A lone tryptophan, flanked in the fold by prolines, marks the site addressed here on the ATP-dependent dethiobiotin synthetase BioD of Rhodopseudomonas palustris. The binder is a three-helix miniprotein of 77 residues. All structures and binding effects described here are computed, and none is measured.

Target sequence: MTPRIVVTGTDTDIGKTVFSAGLAGFLQASYWKPVQAGLDGGTDSSRVAALSGLPPQRILPERFRLNTPASPHLAAQIDGVRIELDALDVPQIAGSLVIEGAGGLMVPLNSDTLYIDVFARWNLPVVLCARTALGTINHALLSVEALRRRGIPICGIAFIGDDHRDSEDIICAIGQVRRLGRLPRLDPLDRHTLQAAFKTSFNREDFTS

Starting binder: RRRTEEELEEAEEELRFNLKNVREYMKQYGISVEEYIEYRKEWYEAYFAERRDDDDDDIEDALEEFEAYIRELRRLQ

Predicted structure:
Amino acid sequence: MTPRIVVTGTDTDIGKTVFSAGLAGFLQASYWKPVQAGLDGGTDSSRVAALSGLPPQRILPERFRLNTPASPHLAAQIDGVRIELDALDVPQIAGSLVIEGAGGLMVPLNSDTLYIDVFARWNLPVVLCARTALGTINHALLSVEALRRRGIPICGIAFIGDDHRDSEDIICAIGQVRRLGRLPRLDPLDRHTLQAAFKTSFNREDFTS
Amino acid sequence: RRRTEEELEEAEEELRFNLKNVREYMKQYGISVEEYIEYRKEWYEAYFAERRDDDDDDIEDALEEFEAYIRELRRLQ
Repeated sequence: MTPRIVVTGTDTDIGKTVFSAGLAGFLQASYWKPVQAGLDGGTDSSRVAALSGLPPQRILPERFRLNTPASPHLAAQIDGVRIELDALDVPQIAGSLVIEGAGGLMVPLNSDTLYIDVFARWNLPVVLCARTALGTINHALLSVEALRRRGIPICGIAFIGDDHRDSEDIICAIGQVRRLGRLPRLDPLDRHTLQAAFKTSFNREDFTS
Repeated sequence: RRRTEEELEEAEEELRFNLKNVREYMKQYGISVEEYIEYRKEWYEAYFAERRDDDDDDIEDALEEFEAYIRELRRLQ
């Protein structure tokens, strides 16, 4: 099986890029970040290239490279471009693909389009990343509801952070969604520790069905 | 460090697979080979500037592999 998977999160700055790097390496997939906002100090794609163990050619170019580290709609407006829904169609490439979305679902791309509308157009299985911190139950369940309301397939929830198994379990039970596993805090964080963490924390078969 | 024949064959097959994908990506978005090469050179330079590995030999090997990849892309035009 050659899975095509969208990685998104309940919020910004929850570790979605590290998870995407680990998943892309775990599946030996290509990686695509369609919209990068903010180029100074590195990109999510360059971080994935450093952490995934993938050859650089598997890191696909971004469709939009926006200068300002702001929400996509604002960064696009500042750069004088408009991100249209059909400008982000999935690359027609062979093999497995991990697509990293933005930090959240209800992220404007322009005045008419949320990133979740793009996810709905793609109709690909979504991995929802959720931190294990306080408040995550509410955000995760709201995110699951938003995805389901739009008919978007949910591969499952990946938790990021320290162990909070009771919260993780109640989210997945109430949300009727698969618990994919938990990516712990890694120290050091490098491609070797990330690869090892994925082998112990996740089941490859959960991403192929 | 020297690669075995099996490692070299795997690397060549991987390169061929990735080249096909790059071609499909370029075709889909109307990107010329020259545009892609220019973007990837800039991307690679930024990528190596951010590496935490201070082994210059590993960096040089990665650059040589990238240059071979660029040559192959140009040949397939």

At the start, binder helix 1 runs past the target's Arg58, Ala94 and Trp32, while helix 2 covers its Pro56, Pro61 and Arg65. Each variant is compared with the baseline, the best design up to that point.

## Variant 1: Asn21 and Tyr69

Asn21Trp with Tyr69Asn gives a large predicted loss. In the baseline, binder Asn21 hydrogen-bonds to the backbone of target Ala94, and Tyr69 rests against target Gln57. The bulky indole may not fit, but the variant cannot be placed reliably, and either replacement could be responsible.

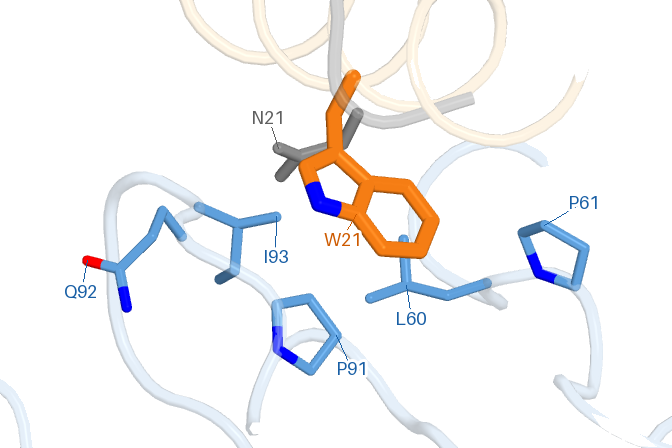
Asn21Trp near target Pro91, Gln92 and Ile93, with the old side chain gray, the new one orange and target residues blue. Only one of the repeated predictions is pictured each time, with dashes for its possible hydrogen bonds; the text follows the consensus of the predictions, so the two can differ.

## Variant 2: Glu14, Tyr25 and Tyr69

Glu14Asn, Tyr25Gln and Tyr69Leu together produce a large predicted loss. They remove the charge paired with target Arg58, the ring lying against target Trp32 and Pro61, and the ring beside target Gln57. No dependable binding mode emerges to show which matters most.

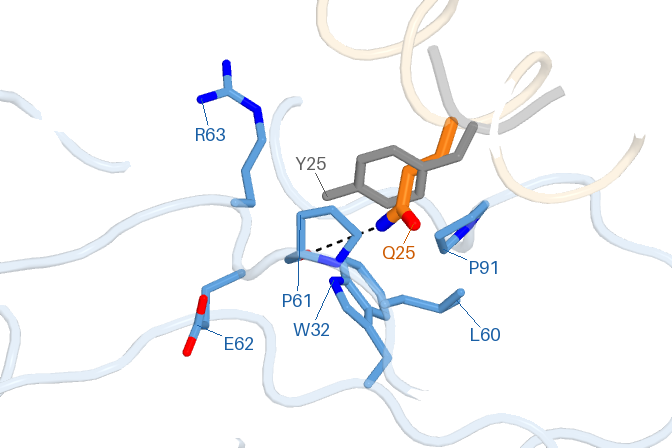
Tyr25Gln beside target Trp32, Pro61 and Pro91.

## Variant 3: Phe17 and Tyr44

Phe17Ile with Tyr44Met leaves predicted binding about level, so the baseline stands. Isoleucine gives up the contacts with target Arg58 and Ala94, while methionine still meets target Pro56. Neither ring seems essential here.

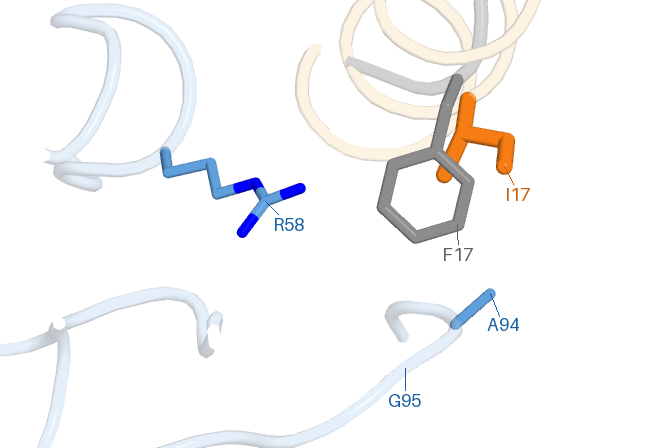
Phe17Ile near target Arg58, Ala94 and Gly95.

## Variant 4: Tyr25 and Gln28

Pairing Tyr25Phe with Gln28Gly brings a large predicted loss. The deleted hydroxyl and amide are the groups that bond to the target backbone at Pro61, Val90 and Gln92. Removing both may loosen helix 1, though the new complex is too uncertain to confirm this.

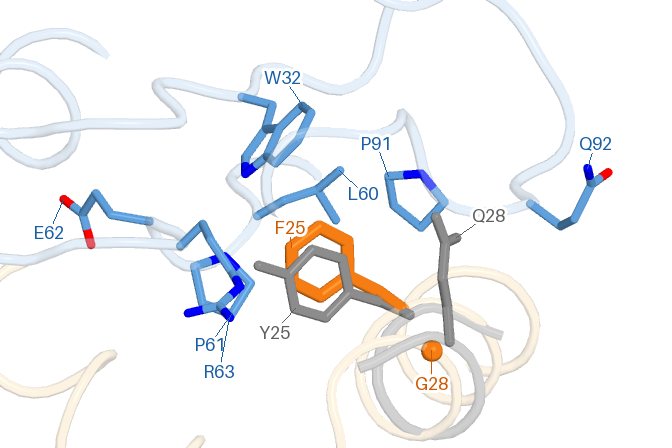
Tyr25Phe and Gln28Gly near target Pro61, Pro91 and Gln92.

## Variant 5: Tyr25, Tyr39 and Tyr47

Tyr25Ile, Tyr39Leu and Tyr47Phe yield a predicted loss. The binder shifts: isoleucine misses target Trp32 and Leu60, leucine cannot hydrogen-bond to target Glu62 or Arg65, and phenylalanine only grazes the surface. Reduced packing and missing hydroxyls probably both contribute.

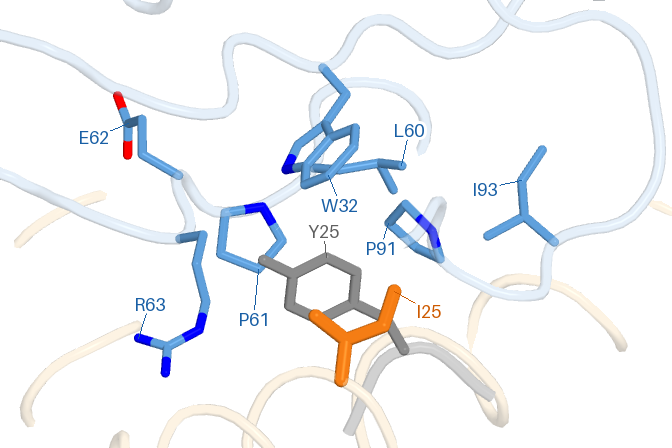
Tyr25Ile with target Trp32, Leu60, Pro61 and Pro91.

## Variant 6: Tyr25 and Tyr29

With Tyr25Phe and Tyr29Pro, the predicted loss is large. Baseline Tyr29 leans on target Arg63 and bonds to the backbone of target Asp89. The pair removes two hydroxyls that bond to the target backbone, and proline may distort the binder loop, but no trustworthy placement is available to check.

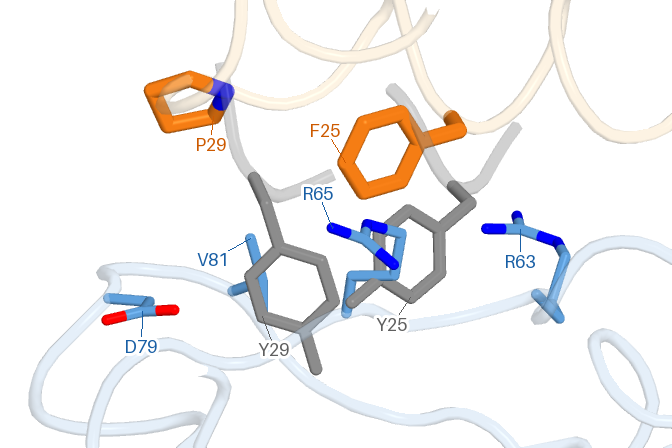
Tyr25Phe and Tyr29Pro with target Arg63, Arg65, Asp79 and Val81.

## Variant 7: Arg51

Arg51Leu gives a slight predicted gain and enters the baseline. Neither side chain at this helix 2 position holds a steady target contact. The benefit may be indirect, as binder Tyr29 now meets target Pro91 and binder Trp43 meets target Pro56.

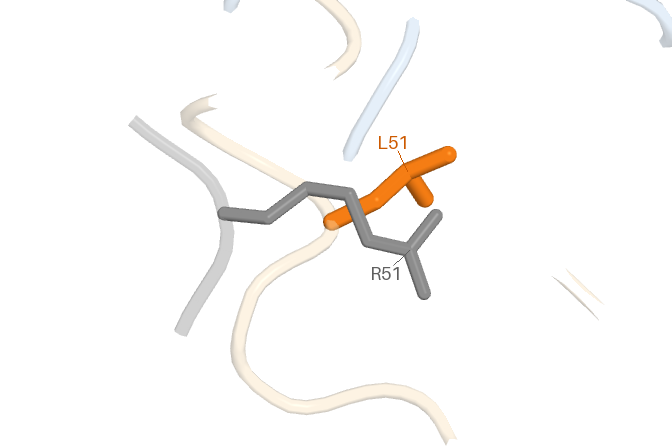
Arg51Leu, with no target residue close enough to draw.

## Variant 8: Trp43 and Asp54

Trp43Tyr with Asp54Glu makes no appreciable predicted difference and is not kept. Tyrosine trades packing against target Ala49 and Pro56 for contact with target Ser45 and a hydrogen bond to Glu62. Glutamate reaches target Arg191 and His192, but packing lost elsewhere may offset these additions.

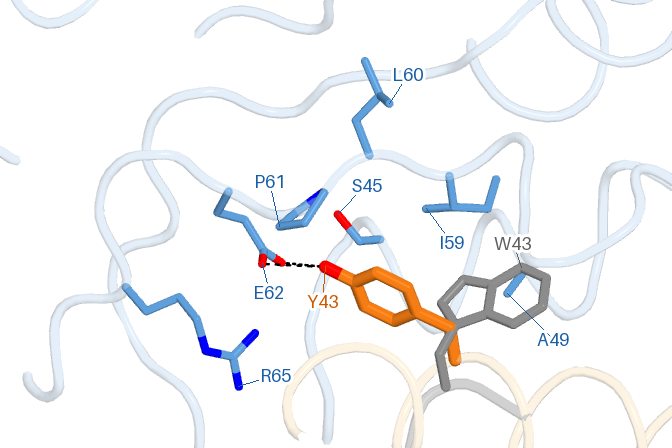
Trp43Tyr among target Ser45, Ala49, Ile59 and Glu62.

## Variant 9: Gly30 and Trp43

Gly30Pro with Trp43Tyr delivers a large predicted gain, and both carry forward. Tyrosine sits against target Ser45, Ser46 and Ile59 and hydrogen-bonds to Glu62 and Arg65, suiting this partly polar patch. Proline has no lasting target contact but may stiffen the loop, where binder Tyr29 now bonds to the backbone of target Ala87. Neither replacement is tested alone, so the credit belongs to the pair.

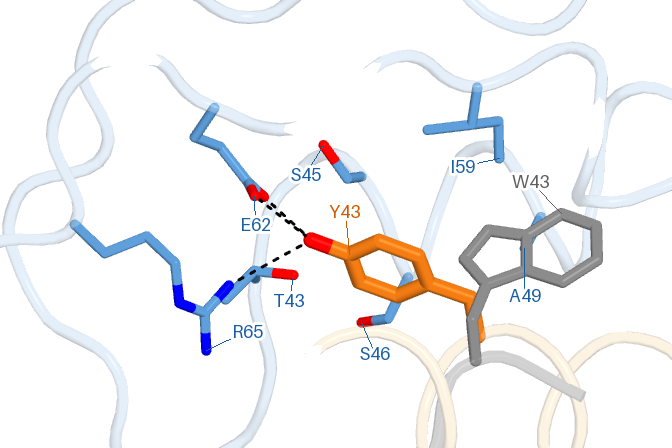
Trp43Tyr among target Ser45, Ser46, Glu62 and Arg65.

## Variant 10: Phe17, Gln28 and Tyr39

Phe17Trp, Gln28Leu and Tyr39Trp cause a large predicted loss. Both tryptophans still find target surface, but leucine exchanges hydrogen bonds to the backbone of target Asp89, Val90 and Gln92 for contact with Pro91. The lost bonds, the added bulk or both may be at fault.

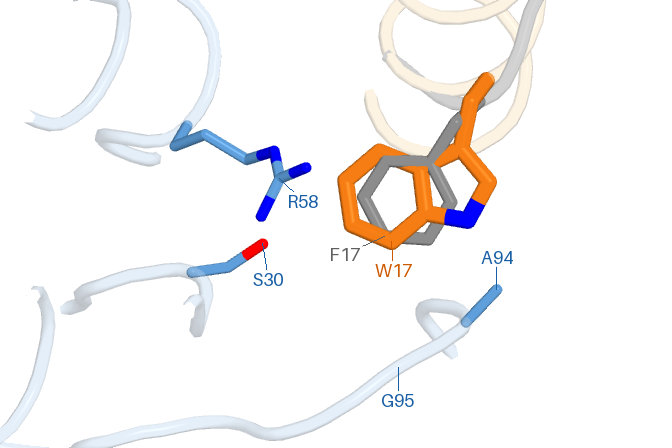
Phe17Trp near target Arg58, Ala94 and Gly95.

## Variant 11: Asp54

Asp54Glu alone is predicted to be neutral, and aspartate stays. This loop residue already forms a salt bridge with target Arg191. The longer glutamate keeps it and adds a hydrogen bond to target His192, without evident benefit.

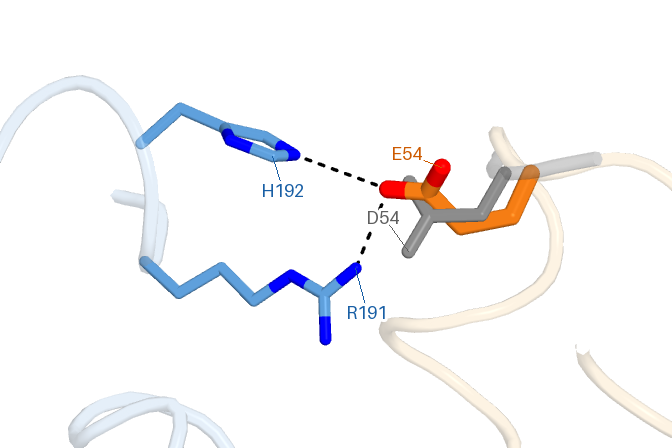
Asp54Glu beside target Arg191 and His192.

## Variant 12: Tyr25

Tyr25Phe alone leaves predicted binding essentially unchanged and is not adopted. The ring retains its packing against target Trp32, Leu60, Pro61 and Pro91 while the bond to the Pro61 backbone disappears. The hydroxyl thus seems dispensable here, so the losses in variants 4 and 6 may reflect the partner replacements or the earlier baseline.

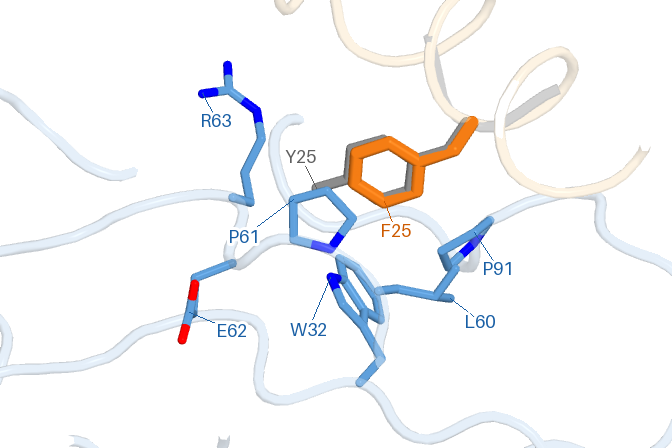
Tyr25Phe with target Trp32, Leu60, Pro61 and Pro91.

## Variant 13: Tyr39, Tyr44 and Glu50

Tyr39Gln, Tyr44Gly and Glu50Ala produce a predicted gain and join the baseline. Glutamine and glycine only brush the target, while alanine keeps the contact with the target's own Ala50. Smaller side chains may let helix 2 settle differently, since binder Glu42 gains a salt bridge to target Arg65 and binder Tyr47 reaches target Ala49. The individual effects are unresolved.

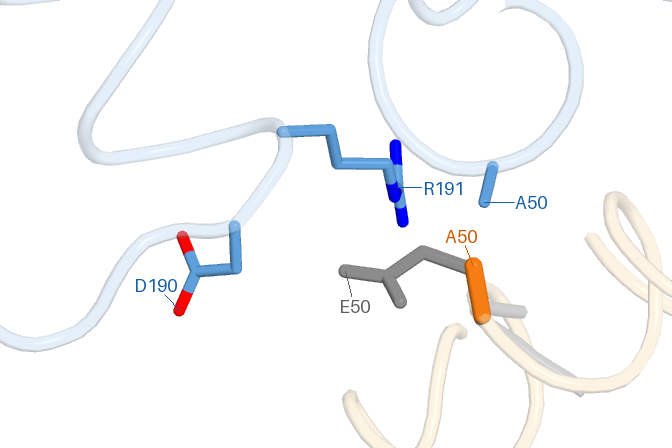
Glu50Ala near target Ala50, Asp190 and Arg191.

## Variant 14: Arg52 and Asp54

Arg52Lys with Asp54Glu shows neither predicted gain nor loss, and the baseline holds. Position 52 has no stable target partner with either residue. Both acids engage target Arg191 and His192, suggesting that chain length matters little.

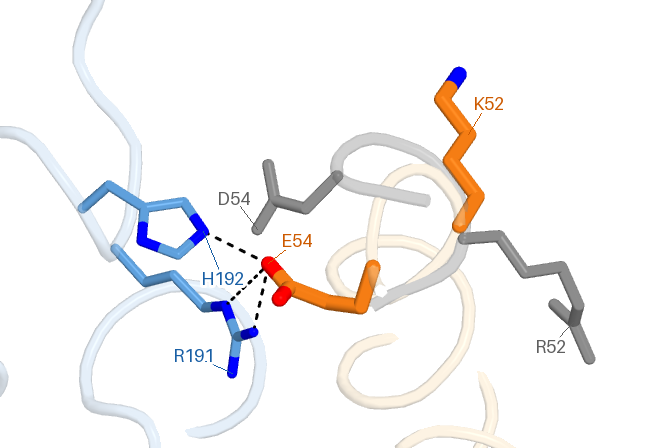
Asp54Glu and Arg52Lys with target Arg191 and His192.

## Variant 15: Asn21 and Gln28

Asn21Ile with Gln28Gly is about even with the baseline in predicted binding and is not retained. Isoleucine still touches target Ile93, but both positions lose their hydrogen bonds to the target backbone. New contacts from binder Asn18 to target Arg58, and from binder Glu24 to target Gln92 and Ile93, may compensate. Losing the Gln28 bonds is therefore not always costly.

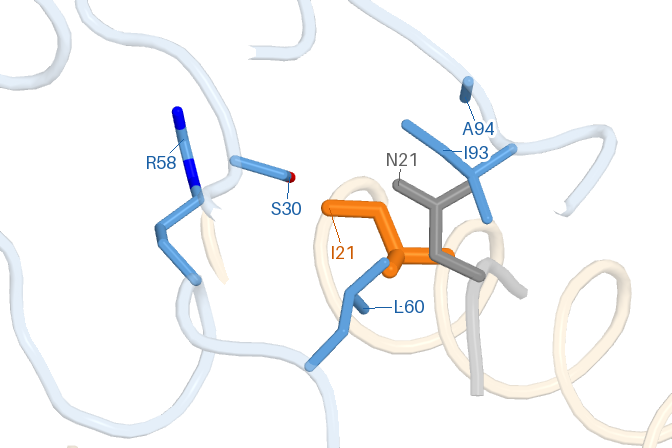
Asn21Ile near target Arg58, Ile93 and Ala94.

## Variant 16: Leu8 and Arg40

Leu8Glu with Arg40Gln gives a slight predicted gain, and both are kept. Glutamine preserves arginine's hydrogen bonds to the backbone of target Pro56 and Ile59, while position 8 in helix 1 makes no steady target contact. A more negative binder may suit this arginine-rich site, but the contacts do not settle the cause.

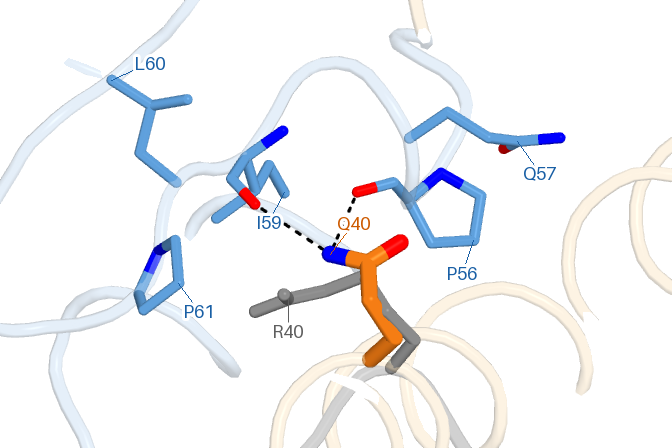
Arg40Gln near target Pro56, Gln57 and Ile59.

## The resulting design

Variant 16 is the best overall, with a large predicted gain over the start and a confidently modelled interface. It carries Leu8Glu, Gly30Pro, Tyr39Gln, Arg40Gln, Trp43Tyr, Tyr44Gly, Glu50Ala and Arg51Leu.

Final binder: RRRTEEEEEEAEEELRFNLKNVREYMKQYPISVEEYIEQQKEYGEAYFAALRDDDDDDIEDALEEFEAYIRELRRLQ

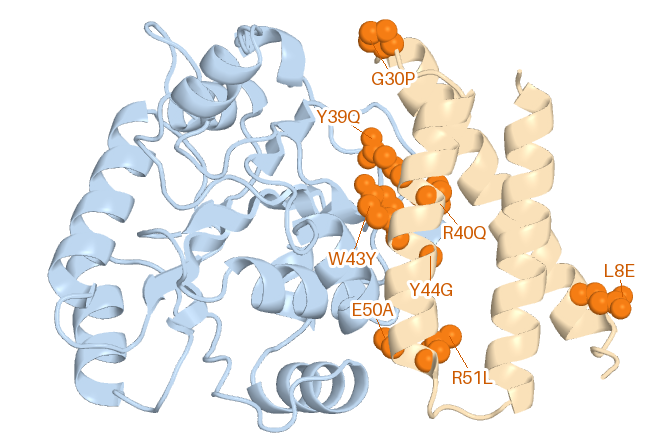
The final complex, with the target pale blue, the binder pale orange and side chains that differ from the start as orange spheres.

## What the predictions favor

On helix 1 and the following loop, the predictions favor an aromatic ring at binder position 25, either tyrosine or phenylalanine, against target Trp32, Leu60, Pro61 and Pro91. Binder Asn21, Gln28 and Tyr29 bond to the target backbone between Ala87 and Ala94, although the first two can be replaced in a later baseline. Proline at 30 is favored together with tyrosine at 43, which lies against target Ser45 and Ile59.

Along helix 2, the preferred arrangement has a hydrogen-bond donor at 40, Tyr47 over target Ala49 and Pro56, and smaller residues at 39, 44 and 50 as a set. Acids at binder positions 14, 42 and 54 pair with target Arg58, Arg65 and Arg191, respectively.

The predictions disfavor combinations that remove the ring at 25, put proline at 29, or introduce tryptophan at 21 or at both 17 and 39. They also disfavor stripping the polar groups from 25 and 28 together. Each of these cautions rests on replacements made jointly.